# Tuning a nanobody against ParE

Our target is the plasmid stabilization system protein ParE.

Target sequence: MSAASYRVVFAPEARDQLAELEATIAAAGARQTAVKYVDAIVTFCEQLESFPFRGVPRDDLLPGLRVTHYRGRTVIAYRVTGETVAVLGIYYGGQDYPASFQPDPDD

Starting nanobody, numbered sequentially rather than by an antibody scheme: QLQLVESGGGLVQAGGSMRLSCAASGSDSNNRMGWHRQAPGKQRELVAAILRGLTKYDDSVKGRFTISRDNTKNTVYLQMNSLKVEDTAVYYCARLDSFFSADADYWGQGTQVTVSS

In silico complex, binder last:
């Protein structure tokens, strides 16, 4: 059964990445397309309320991390903790998302 | 045709709470919605915005105000707690052109919120 008991939230970095993505597409002269694309990504992320484990585990990068893709090109990194699905990052254009989760060499 | 009708405003003592409602008729699902306010002598400014699970708040209300949405009723709410005299304004419900730009393409008529000391 897909009855949802999870709640999707967006980390500040993910919100900033969505804003940057929208701005980048809008700067190319496609403002309506940019807004619709971001809306679709947010809608896709909300589906994790029902399917929190659809992404591929990447515990090698961060314990509990999962990665899924929107339309093959946009990486959505998220973590399931209890009943919360936290969207940690949205990566596009070949961005190196694993680097975002590398620990510093020192504390 | 999209129409936005605000309700719930009025007079409240400082420290009190109030919930504003914005009923949307004729609107689409997954609309980007926001609350703006205009205090005397100031420009209309975004207070809070919502697009499904994505929310943001002006720094002056963060932690005190909560925006929420009931898609089955096509209604957006603004729960305002720990109200301050500085929160006195006309509050407007709006449909946003973009969640991030705070520009609105439809406005309600507004509801007055007055916070007395």
């Amino acid at each position: 059964m897909s009855a949802a008991s999870y709640r999707v939230v967006f980390a500040p970095e993910a919100r900033d990445q969505l804003a940057e993505l929208e701005a980048t597409i809008a700067a190319a002269g496609a403002r309506q397309t940019a807004v619709k694309y971001v809306d679709a990504i947010v809608t896709f992320c909300e589906q994790l309320e029902s399917f929190p484990f659809r992404g591929v585990p990447r515990d090698d990068l961060l314990p509990g991390l999962r990665v899924t893709h929107y339309r093959g090109r946009t990486v959505i990194a998220y973590r399931v903790t209890g009943e919360t699905v936290a969207v940690l990052g949205i990566y596009y254009g070949g961005q190196d998302y694993p680097a975002s989760f590398q620990p510093d060499p020192d504390d | 045709q999209l129409q936005l009708v605000e309700s719930g405003g009025g007079l409240v003592q400082a420290g009190g709470s109030m919930r504003l409602s914005c009923a949307a008729s004729g609107s689409d699902s997954n609309n980007r919605m926001g609350w703006h306010r205009q205090a005397p002598g100031k420009q209309r400014e975004l207070v809070a915005a919502i697009l499904r699970g994505l929310t943001k708040y002006d720094d002056s209300v963060k932690g005190r105000f909560t925006i929420s949405r009931d898609n089955t009723k096509n209604t957006v709410y603004l729960q305002m707690n720990s109200l301050k005299v500085e929160d006195t304004a006309v509050y407007y419900c709006a449909r946003l052109d973009s969640f991030f730009s705070a520009d609105a393409d439809y406005w309600g008529q507004g509801t007055q919120v007055t916070v007395s000391s």

Every structure and binding effect here is computed, not measured, and may be mistaken.

## 1. R32->Y/L51->H

We begin with two binder residues. R32, in CDR1, lies against target V35 and forms a salt bridge with D39, while L51, in CDR2, touches target D39 and V42. With R32->Y/L51->H, predicted affinity falls sharply. No reliable pose emerges, and we cannot divide the blame. The starting design remains our best so far, the incumbent.

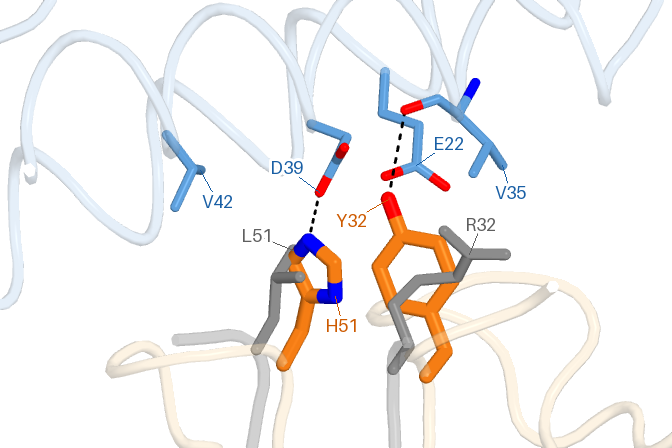
R32->Y/L51->H near target E22, V35, D39 and V42, with old side chains gray, new ones orange and target residues blue. In every panel, a dashed line is a polar contact in that particular model; the description keeps to bonds found in a majority of the models.

## 2. R52->H/L54->Y

In CDR2, R52 runs along target V42 and T43 and pairs with E46, while L54 nestles against target F10, R15 and V42. This variant's predicted affinity decreases greatly, and its placement is uncertain. Either ring might fit poorly.

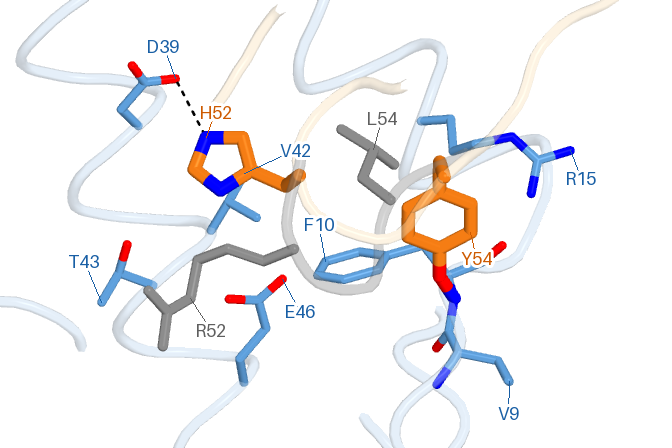
R52->H/L54->Y near target F10, R15, V42, T43 and E46.

## 3. F100->V

Over in CDR3, F100 rests on target L18 and A19. The valine variant's modelled binding falls far short of the incumbent's, with no dependable pose. Valine is hydrophobic too, but probably lacks the reach to cover this patch.

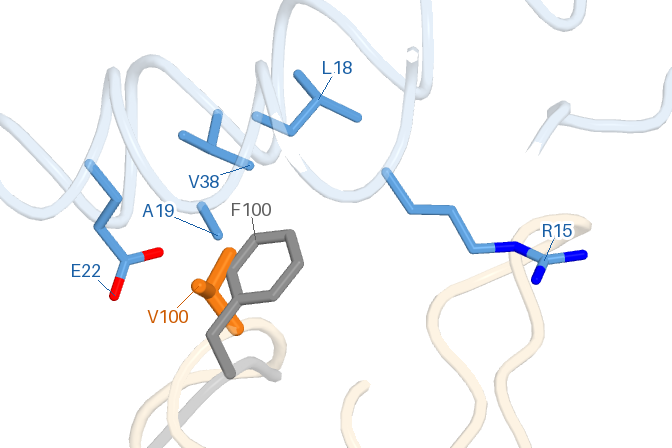
F100->V near target R15, L18, A19, E22 and V38.

## 4. R52->Y

Now R52 changes alone, beside target V42, T43 and E46. R52->Y is predicted to be strongly unfavorable for binding. We get no trustworthy complex, but a rigid, bulky ring may not fit where a flexible chain does.

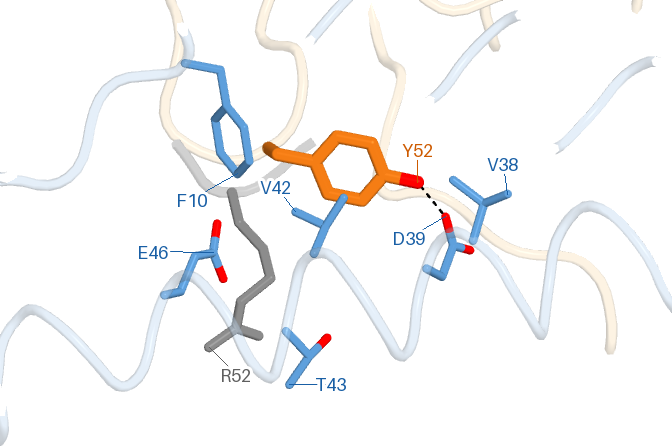
R52->Y near target D39, V42, T43 and E46.

## 5. S98->L

S98, in CDR3, hydrogen-bonds to target E22. With S98->L, predicted affinity rises, and this design becomes the incumbent. Leucine lies against target E22, A26 and R31, and the backbones of binder F99 and F100 now hydrogen-bond to E22. Remember that charged side chains have nonpolar stems. Leucine probably covers these while settling the loop so that its backbone can satisfy the carboxylate.

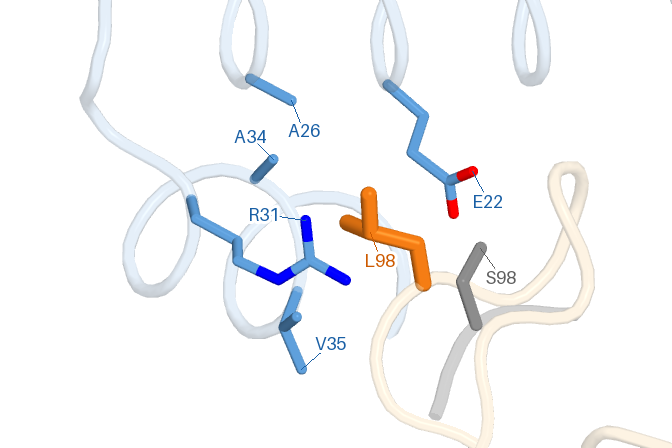
S98->L near target E22, A26, R31 and V35.

## 6. R32->N

Back to R32, which touches target V35 and pairs with D39. The asparagine variant's computed affinity decreases steeply, leaving no convincing pose. Shorter and neutral, asparagine presumably cannot replace that salt bridge.

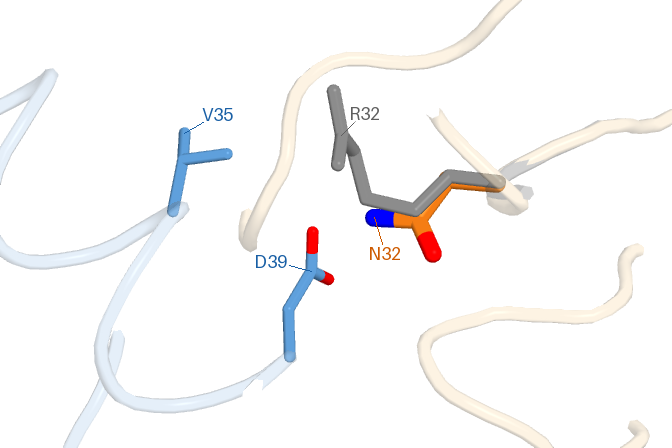
R32->N laid onto the earlier design's pose, near target V35 and D39.

## 7. R52->K/G53->S

Here R52 touches target V42, hydrogen-bonds to T43 and pairs with E46, which binder G53 only grazes. This variant's predicted binding outperforms the incumbent's, so both mutations carry forward. K52 keeps contact with target T43 and E46 without the salt bridge. S53 touches target V8 and hydrogen-bonds to E46 through both backbone and side chain, and binder L54 now reaches target L18. The new hydrogen bonds may repay the lost ones, though we cannot credit either mutation alone.

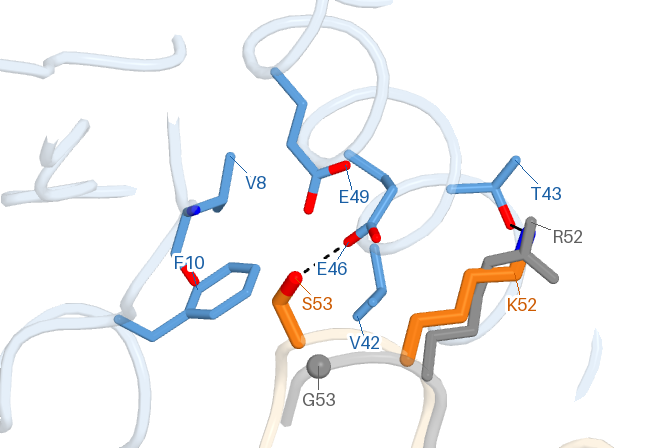
R52->K/G53->S near target V8, V42, T43 and E46.

## 8. T55->A

T55, in CDR2, only brushes target R15. T55->A is predicted to be unfavorable for binding. Alanine brushes R15 too, but neighboring L54 loses target L18. Perhaps threonine's branched side chain helps shape the loop.

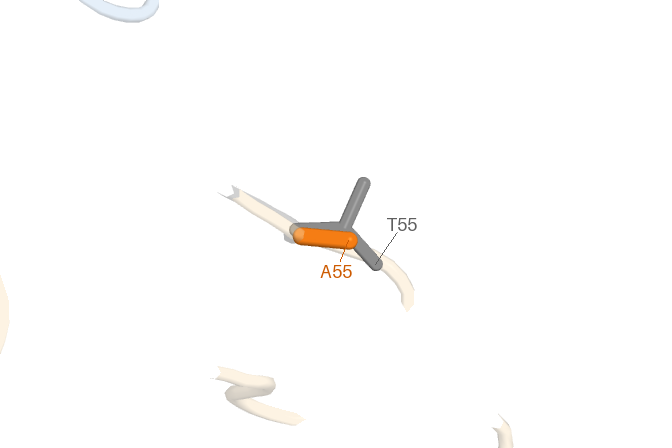
T55->A, with no target residue close enough to be drawn.

## 9. K56->E

Next door, K56 has no lasting contact with the target. With K56->E, predicted affinity stays about where it was, and the incumbent stands. E56 gains a salt bridge to target R15, but binder F100 loses its contact with R15, and S101 loses a backbone hydrogen bond to target E22. Gains and losses may simply cancel.

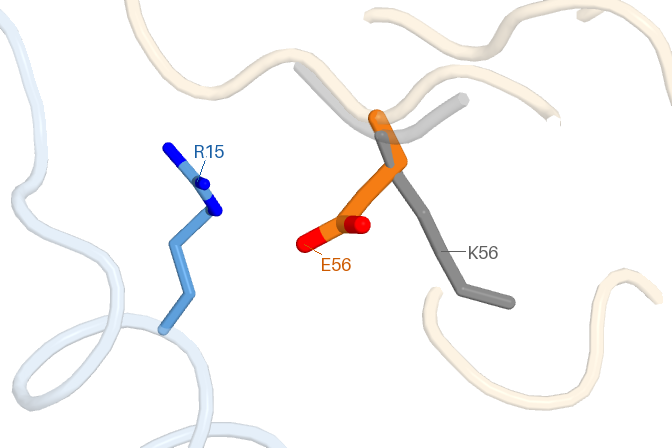
K56->E near target R15.

## 10. S53->Y/L98->S

S53 touches target V8 and hydrogen-bonds to E46, while L98 covers target E22, A26 and R31. This variant's predicted affinity decreases. Y53 spreads over target R7, V8, F10, E46 and E49, hydrogen-bonding to E49 instead of E46. S98 bonds to target E22 and touches V35, while binder L51 leaves target D39 and V42. The tyrosine's broad footprint apparently does not make up for what the pair gives away.

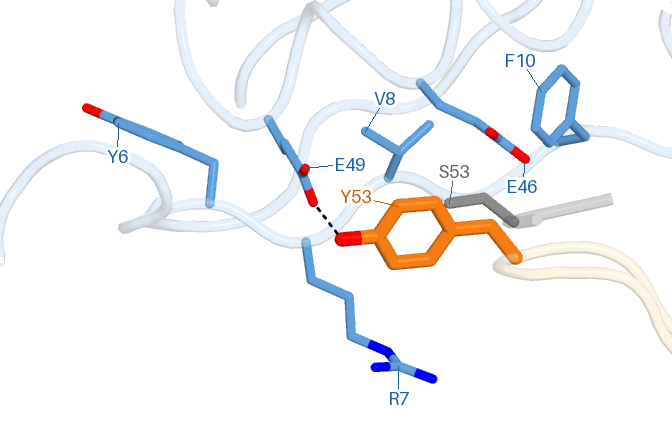
S53->Y near target R7, V8, F10, E46 and E49.

## 11. L98->Y/F100->Y

L98 sits against target E22, A26 and R31, and F100 against target R15, L18, A19 and E22. The double tyrosine's modelled binding underperforms the incumbent's. Y98 still finds target E22, A23 and A26, but Y100 merely skims A19 and loses its backbone bond to E22. Binder L51 loses its contacts too. The hydroxyl at 100 may suit this nonpolar patch poorly, or the larger residue at 98 may displace the loop.

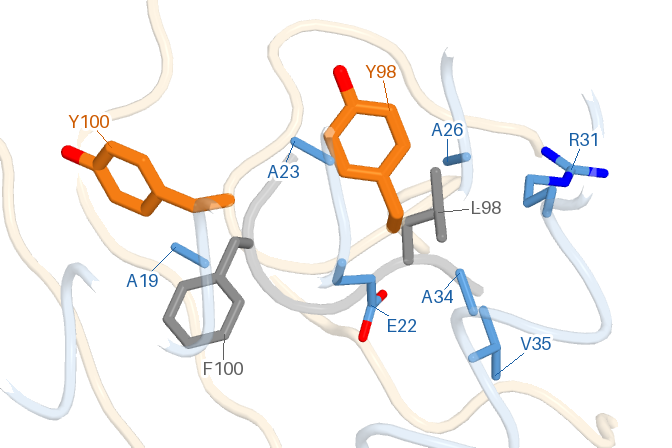
L98->Y/F100->Y near target A19, E22, A23, A26 and R31.

## 12. D97->I/S101->K

In CDR3, D97 forms a salt bridge with target R31, and the S101 backbone hydrogen-bonds to target E22. D97->I/S101->K is predicted to be favorable for binding, giving us a new incumbent. I97 hardly meets target R31 and V35, while K101 keeps the backbone bond but puts a positive charge near R31. We have lost a salt bridge and brought like charges together, so the contacts do not explain this gain.

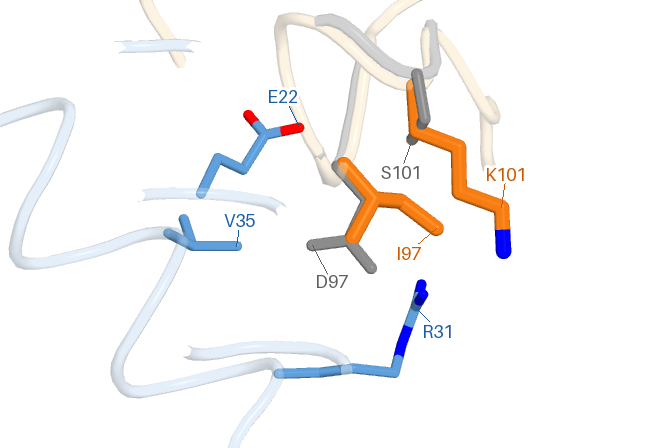
D97->I/S101->K near target E22, R31 and V35.

## 13. L51->K

L51 leans on target D39 and V42. With L51->K, predicted affinity plunges, and the binder has no well-defined placement. You might expect lysine to welcome the nearby aspartate, but the cost of burying its charge beside V42 probably dominates.

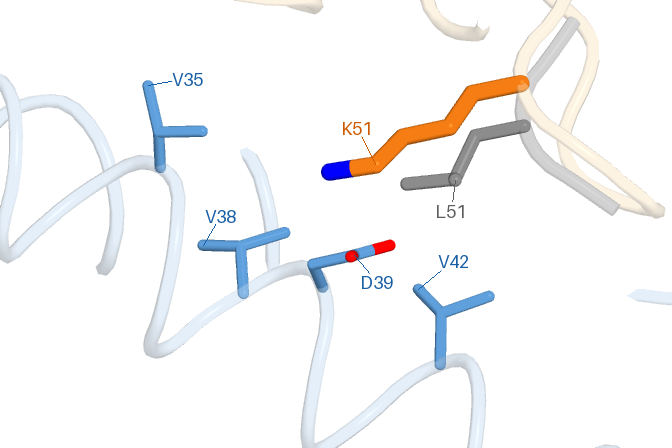
L51->K near target V35, V38, D39 and V42.

## 14. R32->L/L54->H

R32 pairs with target D39, and L54 sits among target F10, R15, L18 and V42. This variant's computed affinity decreases drastically, with no reliable complex to inspect. Leucine cannot form a salt bridge, and histidine brings polarity to a largely hydrophobic site. Either could be responsible.

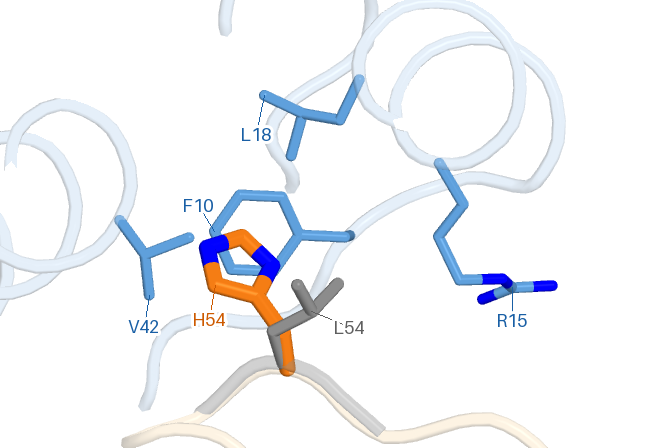
L54->H laid onto the earlier design's pose, near target F10, R15, L18 and V42.

## 15. L98->S

L98, now against target E22, R31 and V35, reverts on its own. The serine variant's predicted binding trails the incumbent's by a wide margin. S98 scarcely reaches target E22 and R31, and binder F99 and F100 lose their backbone bonds to E22. This mirrors design 5 and supports the idea that leucine positions the loop.

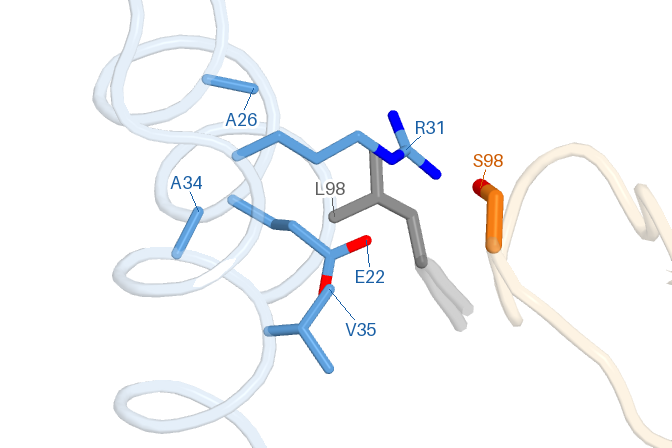
L98->S near target E22, A26, R31 and V35.

## 16. K52->G/I97->V

K52 lies along target T43 and E46, while I97 just skirts target R31 and V35. K52->G/I97->V is predicted to be roughly neutral for binding, so we keep the incumbent. Both new residues make only glancing contact, but binder N31 gains a hydrogen bond to target D39, and S53 settles against target E46. A long side chain at 52 seems dispensable here.

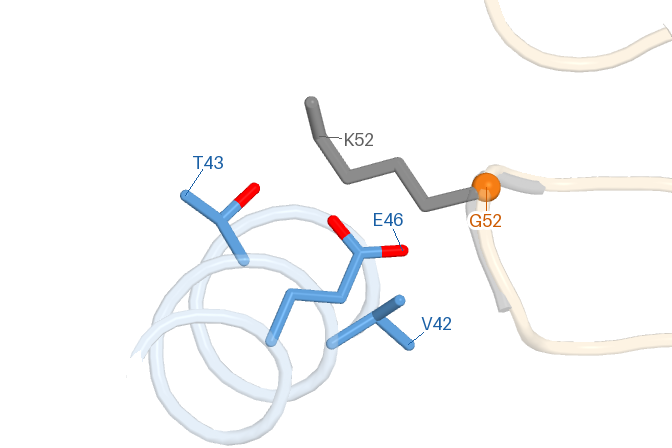
K52->G near target V42, T43 and E46.

## 17. L54->R/F100->R

L54 contacts target F10, R15, L18 and V42, and F100 contacts target L18, A19 and E22. With two arginines, expected affinity falls a long way, and no credible pose remains. Both mutations put charge on hydrophobic surface near target R15, itself positive, so either may be costly.

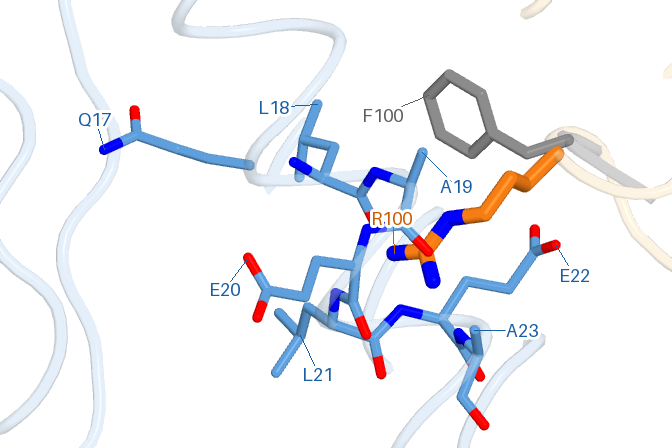
F100->R laid onto the earlier design's pose, near target L18, A19 and E22.

## 18. I97->M/F100->D

I97 is at the fringe of target R31 and V35, while F100 covers target L18, A19 and E22. This variant's predicted affinity decreases sharply, and the pose shifts. M97 gains packing and a backbone hydrogen bond with target R31. D100 still touches target A19, but loses L18 and E22 and approaches the like-charged D16. Binder L51 also loses its contacts. The aspartate is a plausible cause, though this pair does not isolate it.

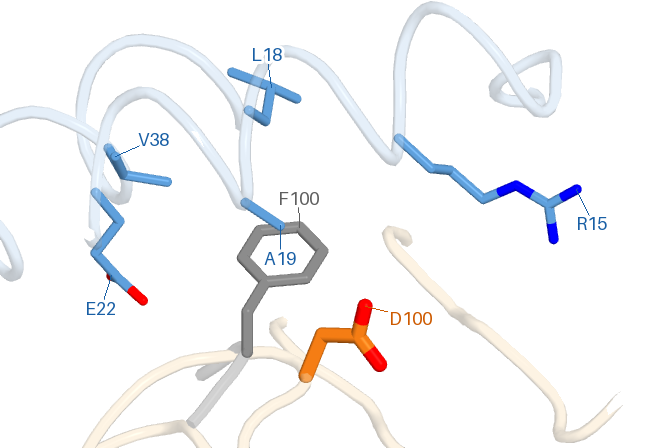
F100->D near target R15, L18, A19 and E22.

## 19. K52->R/L98->S

K52 touches target T43 and E46, and L98 touches target E22, R31 and V35. With both reverted, modelled binding is far below the incumbent's. R52 recovers its salt bridge to target E46 and hydrogen bond to T43, but S98 only grazes target E22. Binder S53 loses target V8, and L54 loses target L18 and V42. Given design 15, removing the leucine could be enough to explain the drop.

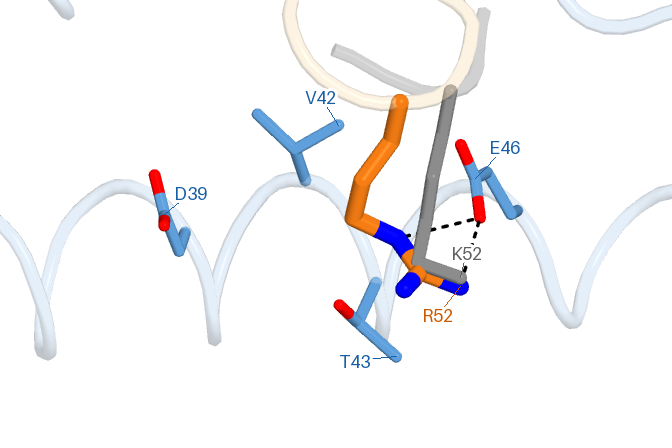
K52->R near target D39, V42, T43 and E46.

## What ParE asks of a binder

The best design overall is design 12, carrying R52->K/G53->S/D97->I/S98->L/S101->K. It has a confidently modelled interface and is predicted to bind far better than the starting nanobody.

Final sequence: QLQLVESGGGLVQAGGSMRLSCAASGSDSNNRMGWHRQAPGKQRELVAAILKSLTKYDDSVKGRFTISRDNTKNTVYLQMNSLKVEDTAVYYCARLILFFKADADYWGQGTQVTVSS

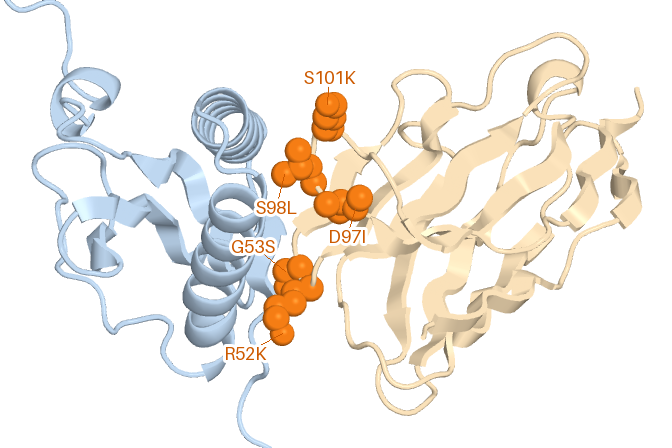
The final complex, with the target pale blue, the binder pale orange and side chains that differ from the start as orange spheres.

So what do the predictions favor? First, hydrophobic side chains of suitable shape. That means leucine at binder position 51 against target D39 and V42, leucine at 98 against target E22, R31 and V35, and phenylalanine at 100 over target L18 and A19. Leucine at 54, among target F10, R15, L18 and V42, probably belongs with them, although it never changes alone.

Second, they favor partners for the target's acidic residues: binder R32 for D39, S53 for E46, and the backbone of binder residues 99 to 101 for E22. Threonine at 55 is worth keeping despite its minimal contact, while positions 52, 56 and 97 allow some latitude.

Finally, the predictions argue against putting charge on the hydrophobic anchors, shrinking 98 or 100, replacing R32, or placing a ring at 52. An added salt bridge does not guarantee better predicted binding, so always ask what the rest of the interface gives up in exchange.